# A minibinder against cinnamyl-alcohol dehydrogenase

The binder covers a strand edge, a neighbouring helix and a tryptophan-containing patch on cinnamyl-alcohol dehydrogenase from flowering plants (Mesangiospermae). All structures and binding outcomes here are computed predictions, not measurements.

Target sequence: MAAESQTESGNCSAWAAKDPSGVLSPHSFNRRAVRHDDVSLRITHCGVCYADVIWTKNRHNDSVYPLVPGHEIAGVVTEVGSDVKGFKLGDHVAVGTYVNSCRDCDNCNSFLDNHCSKFVFTFNGVDTDGTVTKGGYSSHIVVHERFSLDS

Starting binder: QIFQIGDIYFYDPKEKKFYLRTDDGDEEVEVKPPVSFRLRFDEDINPKEVELLFNDDDDDDDDGEFTQEQAQEILEMIANIFLQAEEEEEEENQ

Folding the sequences together gives this model.
């Protein structure tokens, strides 16, 4: 059977680089389900940074393909975890360069997560669960509430 | 196809040029730093708009500051996205 709908599935649509040519193409993959401390947002806009070109083209020799760039994300909250207090459905939020930290260093324990030496980049990073992060050229993103900013 | 950037600017992804629409016609404008680009996608991740922001971010934060060569590479990446979406749309309409 060659039905693409049966062999191609995912809850998130994206533009991804598949090689270092610099060309992005359509891609589908799975975002994690919202956990108790996560926020999910539908992405409406993504700022373009030169980092998007750099990693698409593998200029630092550490790009992992398929690579979904974008770390200047804007969107609207569509789901909040049961423990989330600072956001609600319909809020306009942004996600920047980082989507996680180690959560167990002096900076993280003092709410200075953006000063953590073990940042997880919004794309092409390795998250705490071992997965490679995918960025804002996508239909939605799930992030810990600390890395969502009111916009 | 040409897409709107801000109120009266637009971008031609095939020629990789910016234009200002005037009463007398379209006038080419040069993209120079500092400038920021922002993409808008619909829910099916189709590209809809490129927003070009001329701002003074170099006062606070230089992350968005580009050389002219960097801006051209960004425009090439954006243009490839829009050209692919245009080609797929043309094939569907045949």
């Amino acid at each position: 059977m060659a039905a693409e709908s049966q062999t191609e599935s995912g809850n998130c649509s994206a533009w991804a680089a598949k090689d270092p040519s610099g060309v992005l193409s359509p891609h589908s993959f799975n975002r994690r389900a919202v956990r108790h401390d996560d926020v999910s947002l539908r992405i409406t806009h993504c700022g373009v940074c030169y980092a998007d070109v750099i990693w698409t083209k593998n200029r630092h020799n550490d790009s992992v393909y398929p690579l979904v760039p974008g770390h200047e994300i804007a969107g609207v909250v569509t789901e909040v975890g049961s423990d989330v207090k600072g956001f609600k459905l319909g809020d306009h939020v942004a996600v920047g360069t980082y989507v996680n930290s180690c959560r167990d260093c002096d900076n993280c324990n003092s709410f200075l997560d953006n000063h953590c030496s073990k940042f997880v980049f919004t794309f092409n990073g390795v998250d705490t669960d071992g997965t490679v992060t995918k960025g804002g050229y996508s239909s939605h993103i799930v992030v810990h509430e600390r890395f969502s900013l009111d916009s | 196809q040409i897409f709107q950037i801000g109120d009266i600017y637009f971008y031609d992804p095939k020629e990789k040029k910016f234009y200002l629409r005037t009463d007398d016609g379209d006038e080419e404008v040069e993209v120079k730093p500092p400038v920021s680009f922002r993409l808008r996608f619909d829910e099916d991740i189709n590209p809809k708009e490129v927003e070009l922001l001329f701002n003074d971010d170099d006062d606070d934060d230089d992350d968005g500051e580009f050389t002219q060569e960097q801006a051209q590479e960004i425009l090439e990446m954006i243009a490839n996205i829009f050209l692919q979406a245009e080609e797929e749309e043309e094939e569907e309409n045949q």

Binder strand 5 pairs with the target's backbone at Thr44, Cys46 and Val48, while binder helix 1 stretches from target Tyr50 to Trp15. Substitutions are always made in the working design, the best binder so far.

## Round 1

Arg38→Tyr + Leu39→Ala + Arg40→Lys alters strand 5, where both arginines touch target His45 and the leucine meets Val48 and Tyr137. The predicted hold is far looser than the starting binder's. Ala39 keeps only its backbone hydrogen bond, so lost hydrophobic packing is a likely contributor.

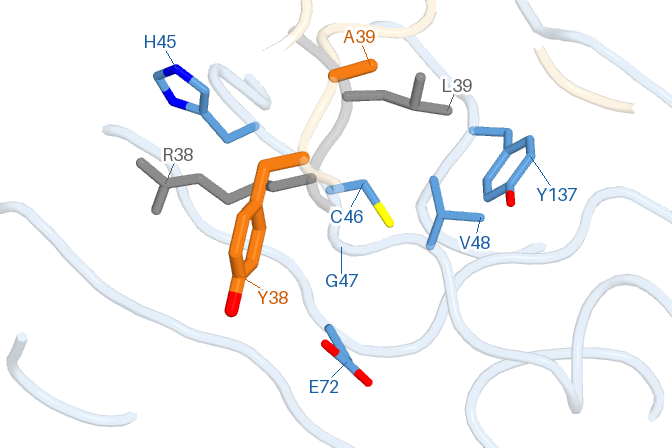
Leu39→Ala and Arg38→Tyr near target His45, Val48 and Tyr137, with old side chains gray, new ones orange and target residues blue. Dashes in these pictures mark polar contacts in a single prediction; the text goes by what most predictions agree on, which may be fewer bonds.

## Round 2

Ile45→Phe + Ile81→Lys replaces two residues resting on target Trp15. Binding would probably be compromised. Phe45 spreads further but loses the backbone hydrogen bond to Trp15. Lys81 leaves target Tyr137, and its charge may suit this nonpolar patch poorly.

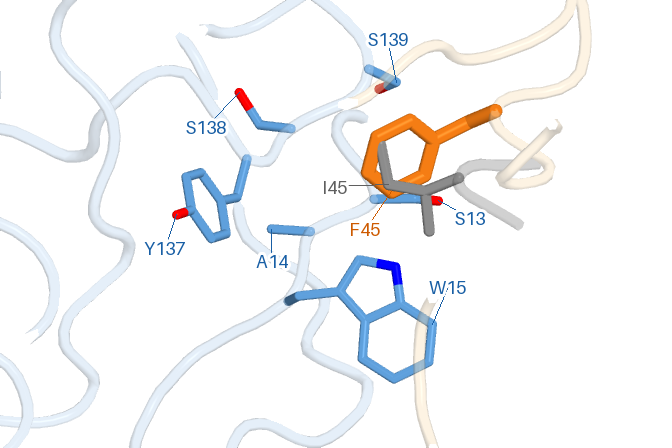
Ile45→Phe beside target Ser13, Trp15 and Ser138.

## Round 3

In Tyr19→Phe + Ile45→Asn + Ile78→Leu + Ile81→Met, Tyr19 lies off the interface. Ile45 touches target Ser13, Trp15 and Ser138, Ile78 grazes Val48, and Ile81 meets Trp15, Leu24 and Tyr137. The model estimates that binding is boosted, and all four are carried forward.

Asn45 hydrogen-bonds to the target backbone at Ala14 and Ser138, Leu78 settles against target Val48, and Met81 retains its partners. An amide plausibly suits these polar backbone groups, though its effect is not isolated.

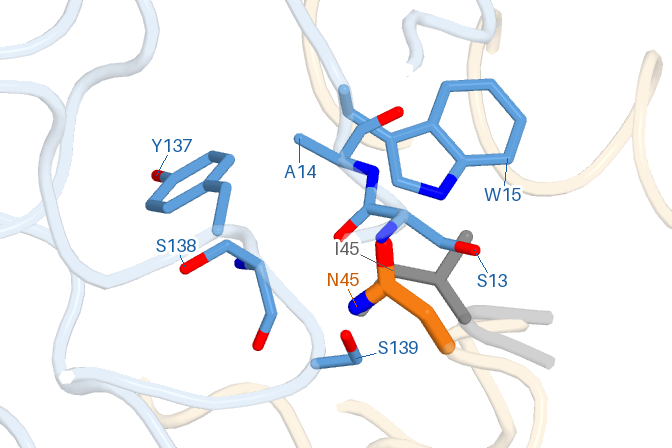
Ile45→Asn beside target Ala14, Trp15 and Ser138.

## Round 4

Arg40→Leu + Glu51→Gln changes one residue lying against target His45 and another brushing it. The predicted hold is neither firmer nor looser, so the working design stands. Leu40 still meets His45, suggesting that this contact needs no charge.

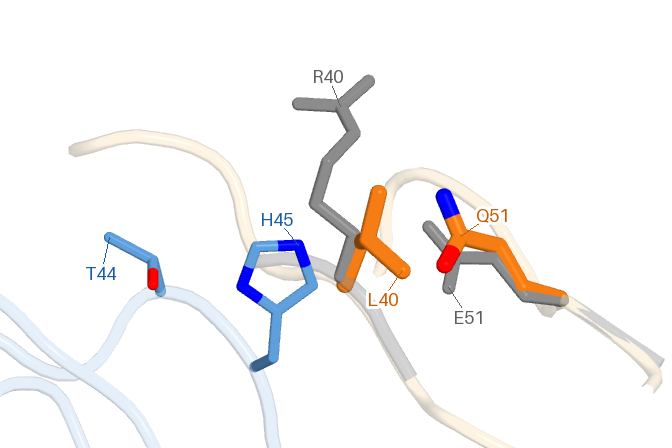
Arg40→Leu and Glu51→Gln near target Thr44 and His45.

## Round 5

In Asp44→Phe + Ile74→Val, the aspartate skims target Ser13 and the isoleucine contacts Val48 and Tyr50. Binding would probably be about the same, and neither is kept. Val74 retains those partners and adds target Val53, so a slightly smaller branched residue seems adequate.

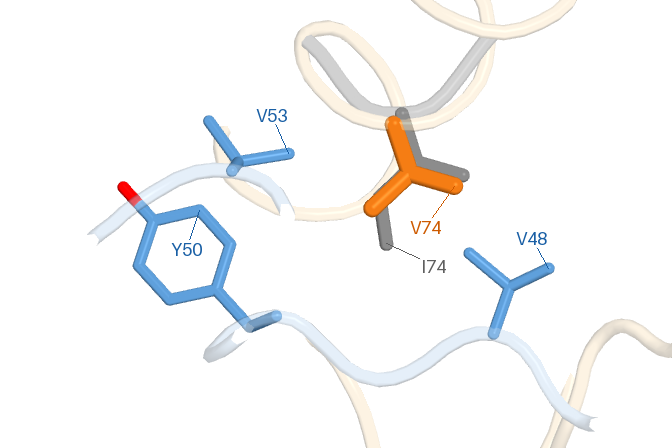
Ile74→Val among target Val48, Tyr50 and Val53.

## Round 6

Leu39→Val + Leu78→Phe replaces two leucines on target Val48, the first also reaching Tyr137. Estimated binding hardly changes, and the pair is set aside. Val39 loses both contacts, but Phe78 covers them, perhaps compensating from the helix.

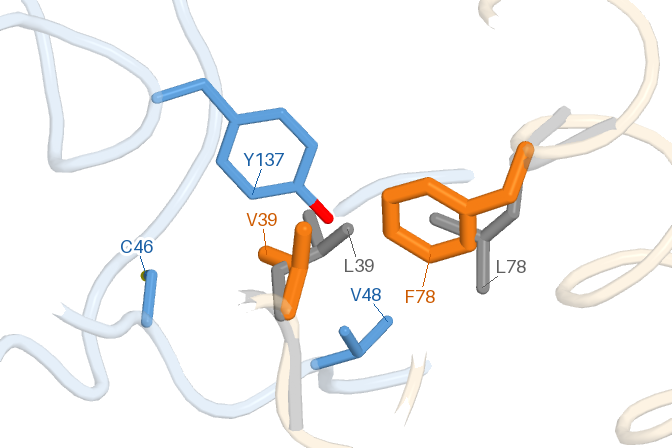
Leu39→Val and Leu78→Phe near target Cys46, Val48 and Tyr137.

## Round 7

Arg38→Tyr + Phe66→Met + Gln70→Asp changes an arginine on target His45 and Gly47, plus two residues on Tyr50. The modelled hold matches that of the working design, which stays. Tyr38 leaves His45 and Met66 has no lasting contact, suggesting that the lost packing contributes little.

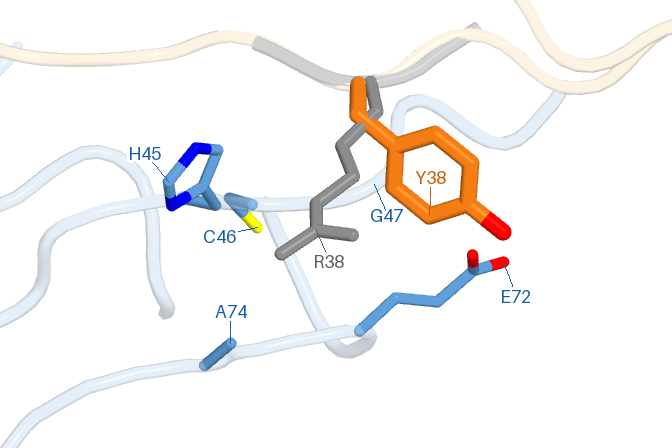
Arg38→Tyr near target His45 and Gly47.

## Round 8

In Phe37→Met + Arg38→Thr + Glu88→Ile, Phe37 pairs with target Val48, Arg38 touches His45 and Gly47, and Glu88 grazes Pro26. Binding would probably be improved, and all three join the working design.

Met37 preserves the pairing, Thr38 meets His45, and Ile88 now rests against Pro26. Threonine's preference for strands and a nonpolar partner for the proline ring could both help.

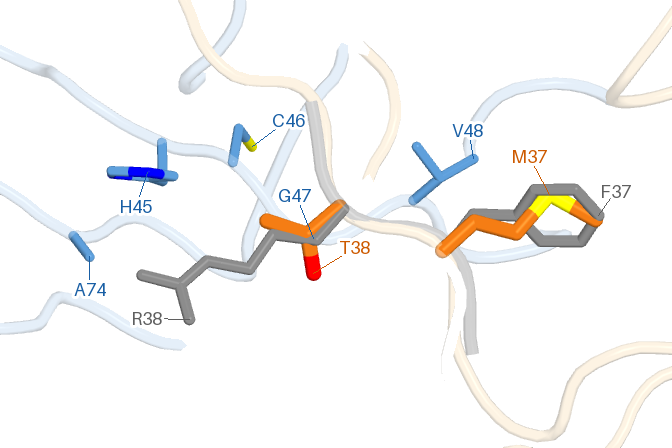
Arg38→Thr and Phe37→Met along target His45 to Val48.

## Round 9

Leu39→Tyr + Met77→Thr replaces the leucine paired with target Cys46 and a methionine spanning Leu24, Val53 and Tyr137. The model estimates diminished binding. The binder shifts, its Met37 now pairing with Cys46 and its Val35 with Val48, while Thr77 reaches only Leu24. Tyrosine may be too bulky for the original strand alignment.

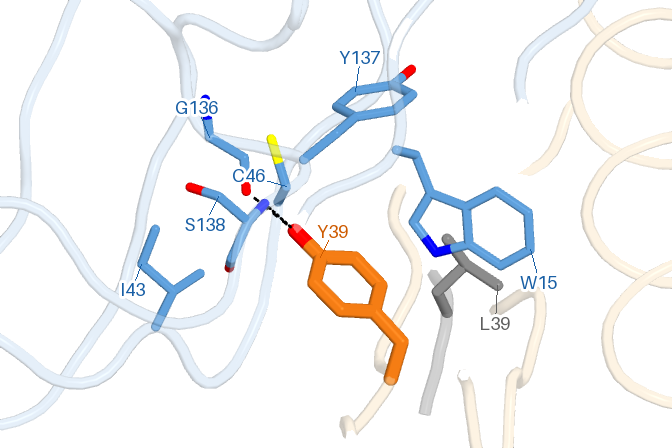
Leu39→Tyr near target Cys46, Gly136 and Tyr137, with the old binder laid onto the new pose.

## Round 10

Leu39→Tyr + Asp44→Gly + Asn80→Pro + Met81→Ile changes a leucine and methionine touching target Tyr137, plus two marginal contacts. The predicted hold is looser than the working design's.

The strand slips again, with Tyr39 pairing with target Thr44, which implicates the shared tyrosine. Ile81 also loses Tyr137, and Pro80 may strain the helix.

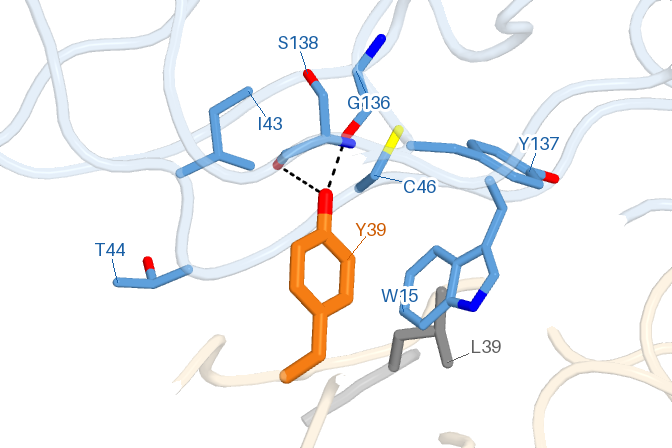
Leu39→Tyr near target Trp15, Ile43 and Thr44, with the old binder superimposed on the new pose.

## Round 11

In Arg40→Gln + Asp44→His + Leu78→Ile, the arginine touches target His45, while the others only brush Ser13 and Val48, respectively. Binding would probably be unaffected, and none is adopted. Gln40 keeps His45 and Ile78 sits against Val48, so both positions appear tolerant.

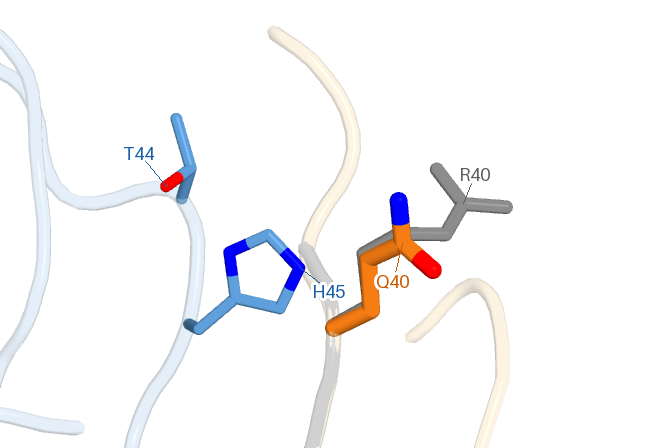
Arg40→Gln beside target Thr44 and His45.

## Round 12

Thr38→Val + Leu53→Lys changes a threonine on target His45 and a leucine outside the interface. The model estimates essentially unchanged binding, so the working design stands. Similarly shaped Val38 keeps the contact, suggesting that the hydroxyl is dispensable.

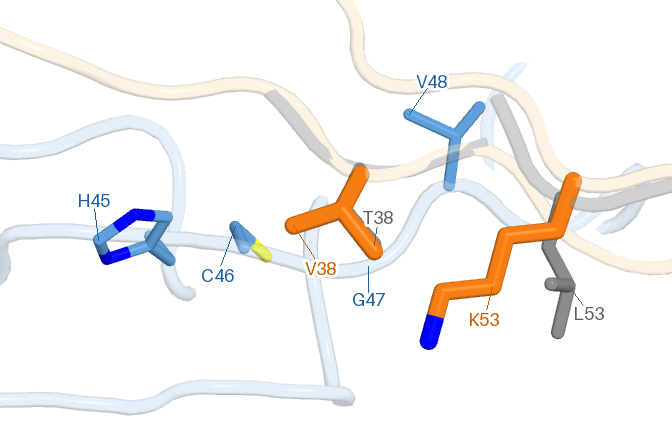
Thr38→Val and Leu53→Lys with target His45 to Val48.

## Round 13

In Phe54→Tyr + Gln84→Arg, Phe54 has no stable contact, while Gln84 touches target Trp15 and Ser25 and hydrogen-bonds to Leu24's backbone. The predicted hold is firmer, and both are carried forward.

Arg84 keeps only Trp15, while binder Ile74 gains target Val53 and Met77 gains Thr56. A cation against the indole ring, or a better-seated helix, could explain the gain.

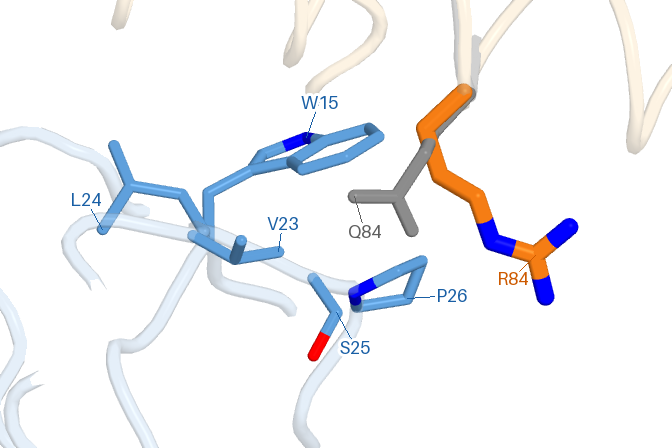
Gln84→Arg near target Trp15, Leu24 and Ser25.

## Round 14

Thr38→Asp + Arg40→Lys + Phe66→Leu + Ile74→Phe replaces two residues on target His45, one on Cys49, and one on Tyr50 and Val53. Binding would probably suffer. Phe74 touches more of the target but may crowd it. Asp38, a poor strand former, trades His45 packing for a hydrogen bond to target Gly47's backbone.

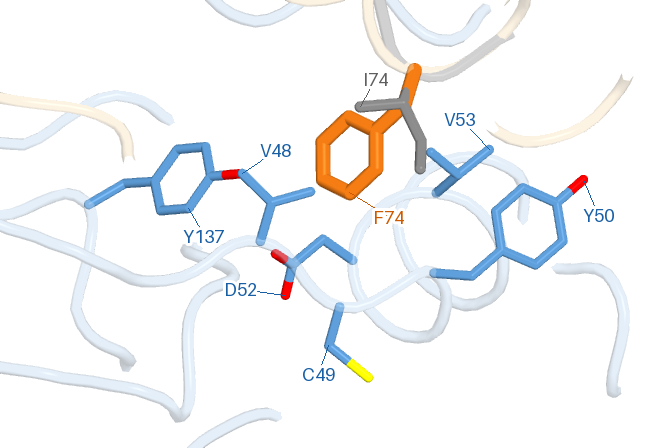
Ile74→Phe among target Val48, Tyr50, Asp52 and Val53.

## Round 15

In Phe3→Leu + Gln70→Glu + Leu75→Ile, only the glutamine contacts the target, at Tyr50. Estimated binding falls. Glu70 keeps that contact, but binder Glu73 loses its salt bridge to target Lys57 and Ile74 leaves Val53. Altered packing within the binder may reposition the helix.

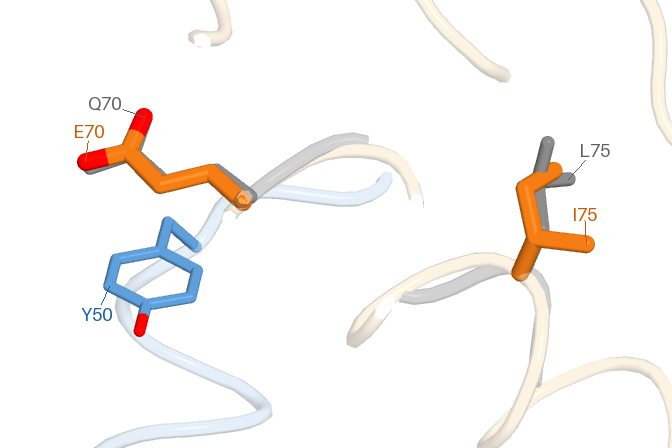
Gln70→Glu and Leu75→Ile with target Tyr50.

## Round 16

Ile5→Gly + Asp23→Gly + Arg84→Gln changes two residues off the interface and the arginine on target Trp15. The modelled hold is looser. Gln84 regains its earlier contacts, and round 13's added helix packing disappears. This supports a role for arginine, although the glycines may also destabilize the fold.

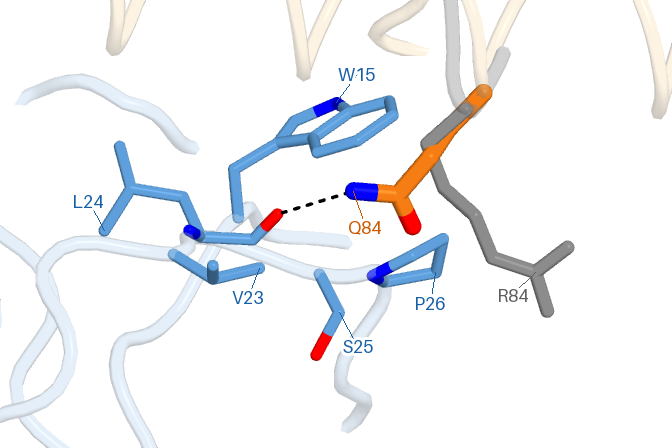
Arg84→Gln near target Trp15, Leu24 and Ser25.

## Round 17

Asp44→Ala + Glu65→Asp replaces an aspartate grazing target Ser13 and a glutamate near the like-charged target Glu72. Binding would probably be much the same, and neither is kept. Asp65 avoids the repulsion, a benefit possibly offset by lost contacts with target Lys57 and Thr56.

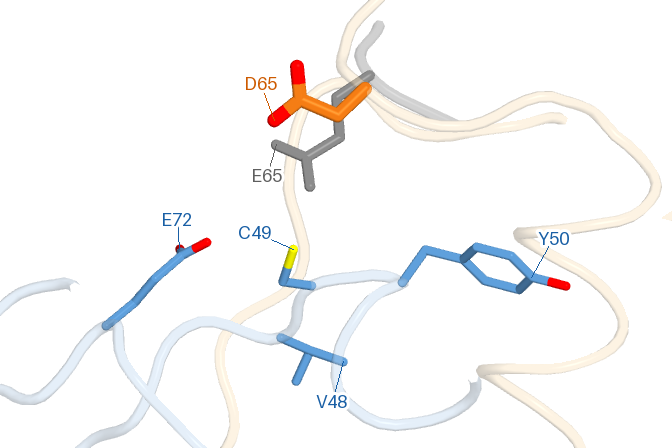
Glu65→Asp with target Cys49, Tyr50 and Glu72.

## The resulting design

The best design combines the substitutions of rounds 3, 8 and 13. It is predicted to bind far better than the start, with a confidently modelled interface.

Final binder: QIFQIGDIYFYDPKEKKFFLRTDDGDEEVEVKPPVSMTLRFDEDNNPKEVELLYNDDDDDDDDGEFTQEQAQEILEMLANMFLRAEEIEEEENQ

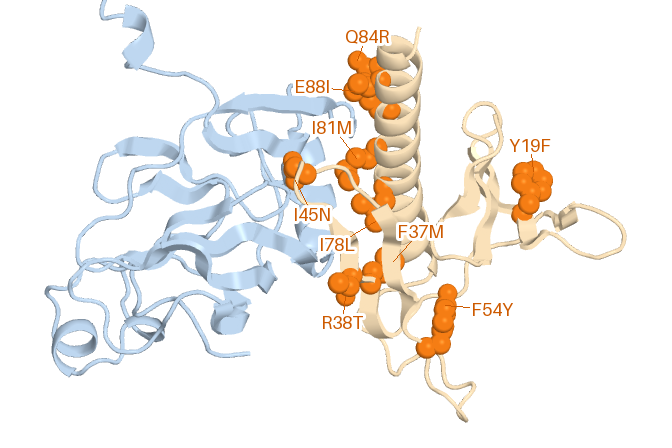
The final complex, with the target pale blue, the binder pale orange and side chains differing from the start as orange spheres.

## What this target wants

The predictions favor backbone pairing of binder positions 37, 39 and 41 with target Val48, Cys46 and Thr44. Leucine suits 39, covering target Tyr137. Methionine fits at 37 and threonine or valine at 38, while 40 is permissive. In the following loop, the favored designs carry Asn45, hydrogen-bonded to the target backbone.

Along the binder helix, they favor Glu73 facing target Lys57 and Arg59, nonpolar residues at 74, 77, 78 and 81, Arg84 on target Trp15, and Ile88 on target Pro26.

They disfavor variants with alanine or tyrosine at binder position 39, aspartate at 38, phenylalanine at 45 or 74, threonine at 77, proline at 80 or lysine at 81. Every round combines substitutions, so each single-position preference remains an inference.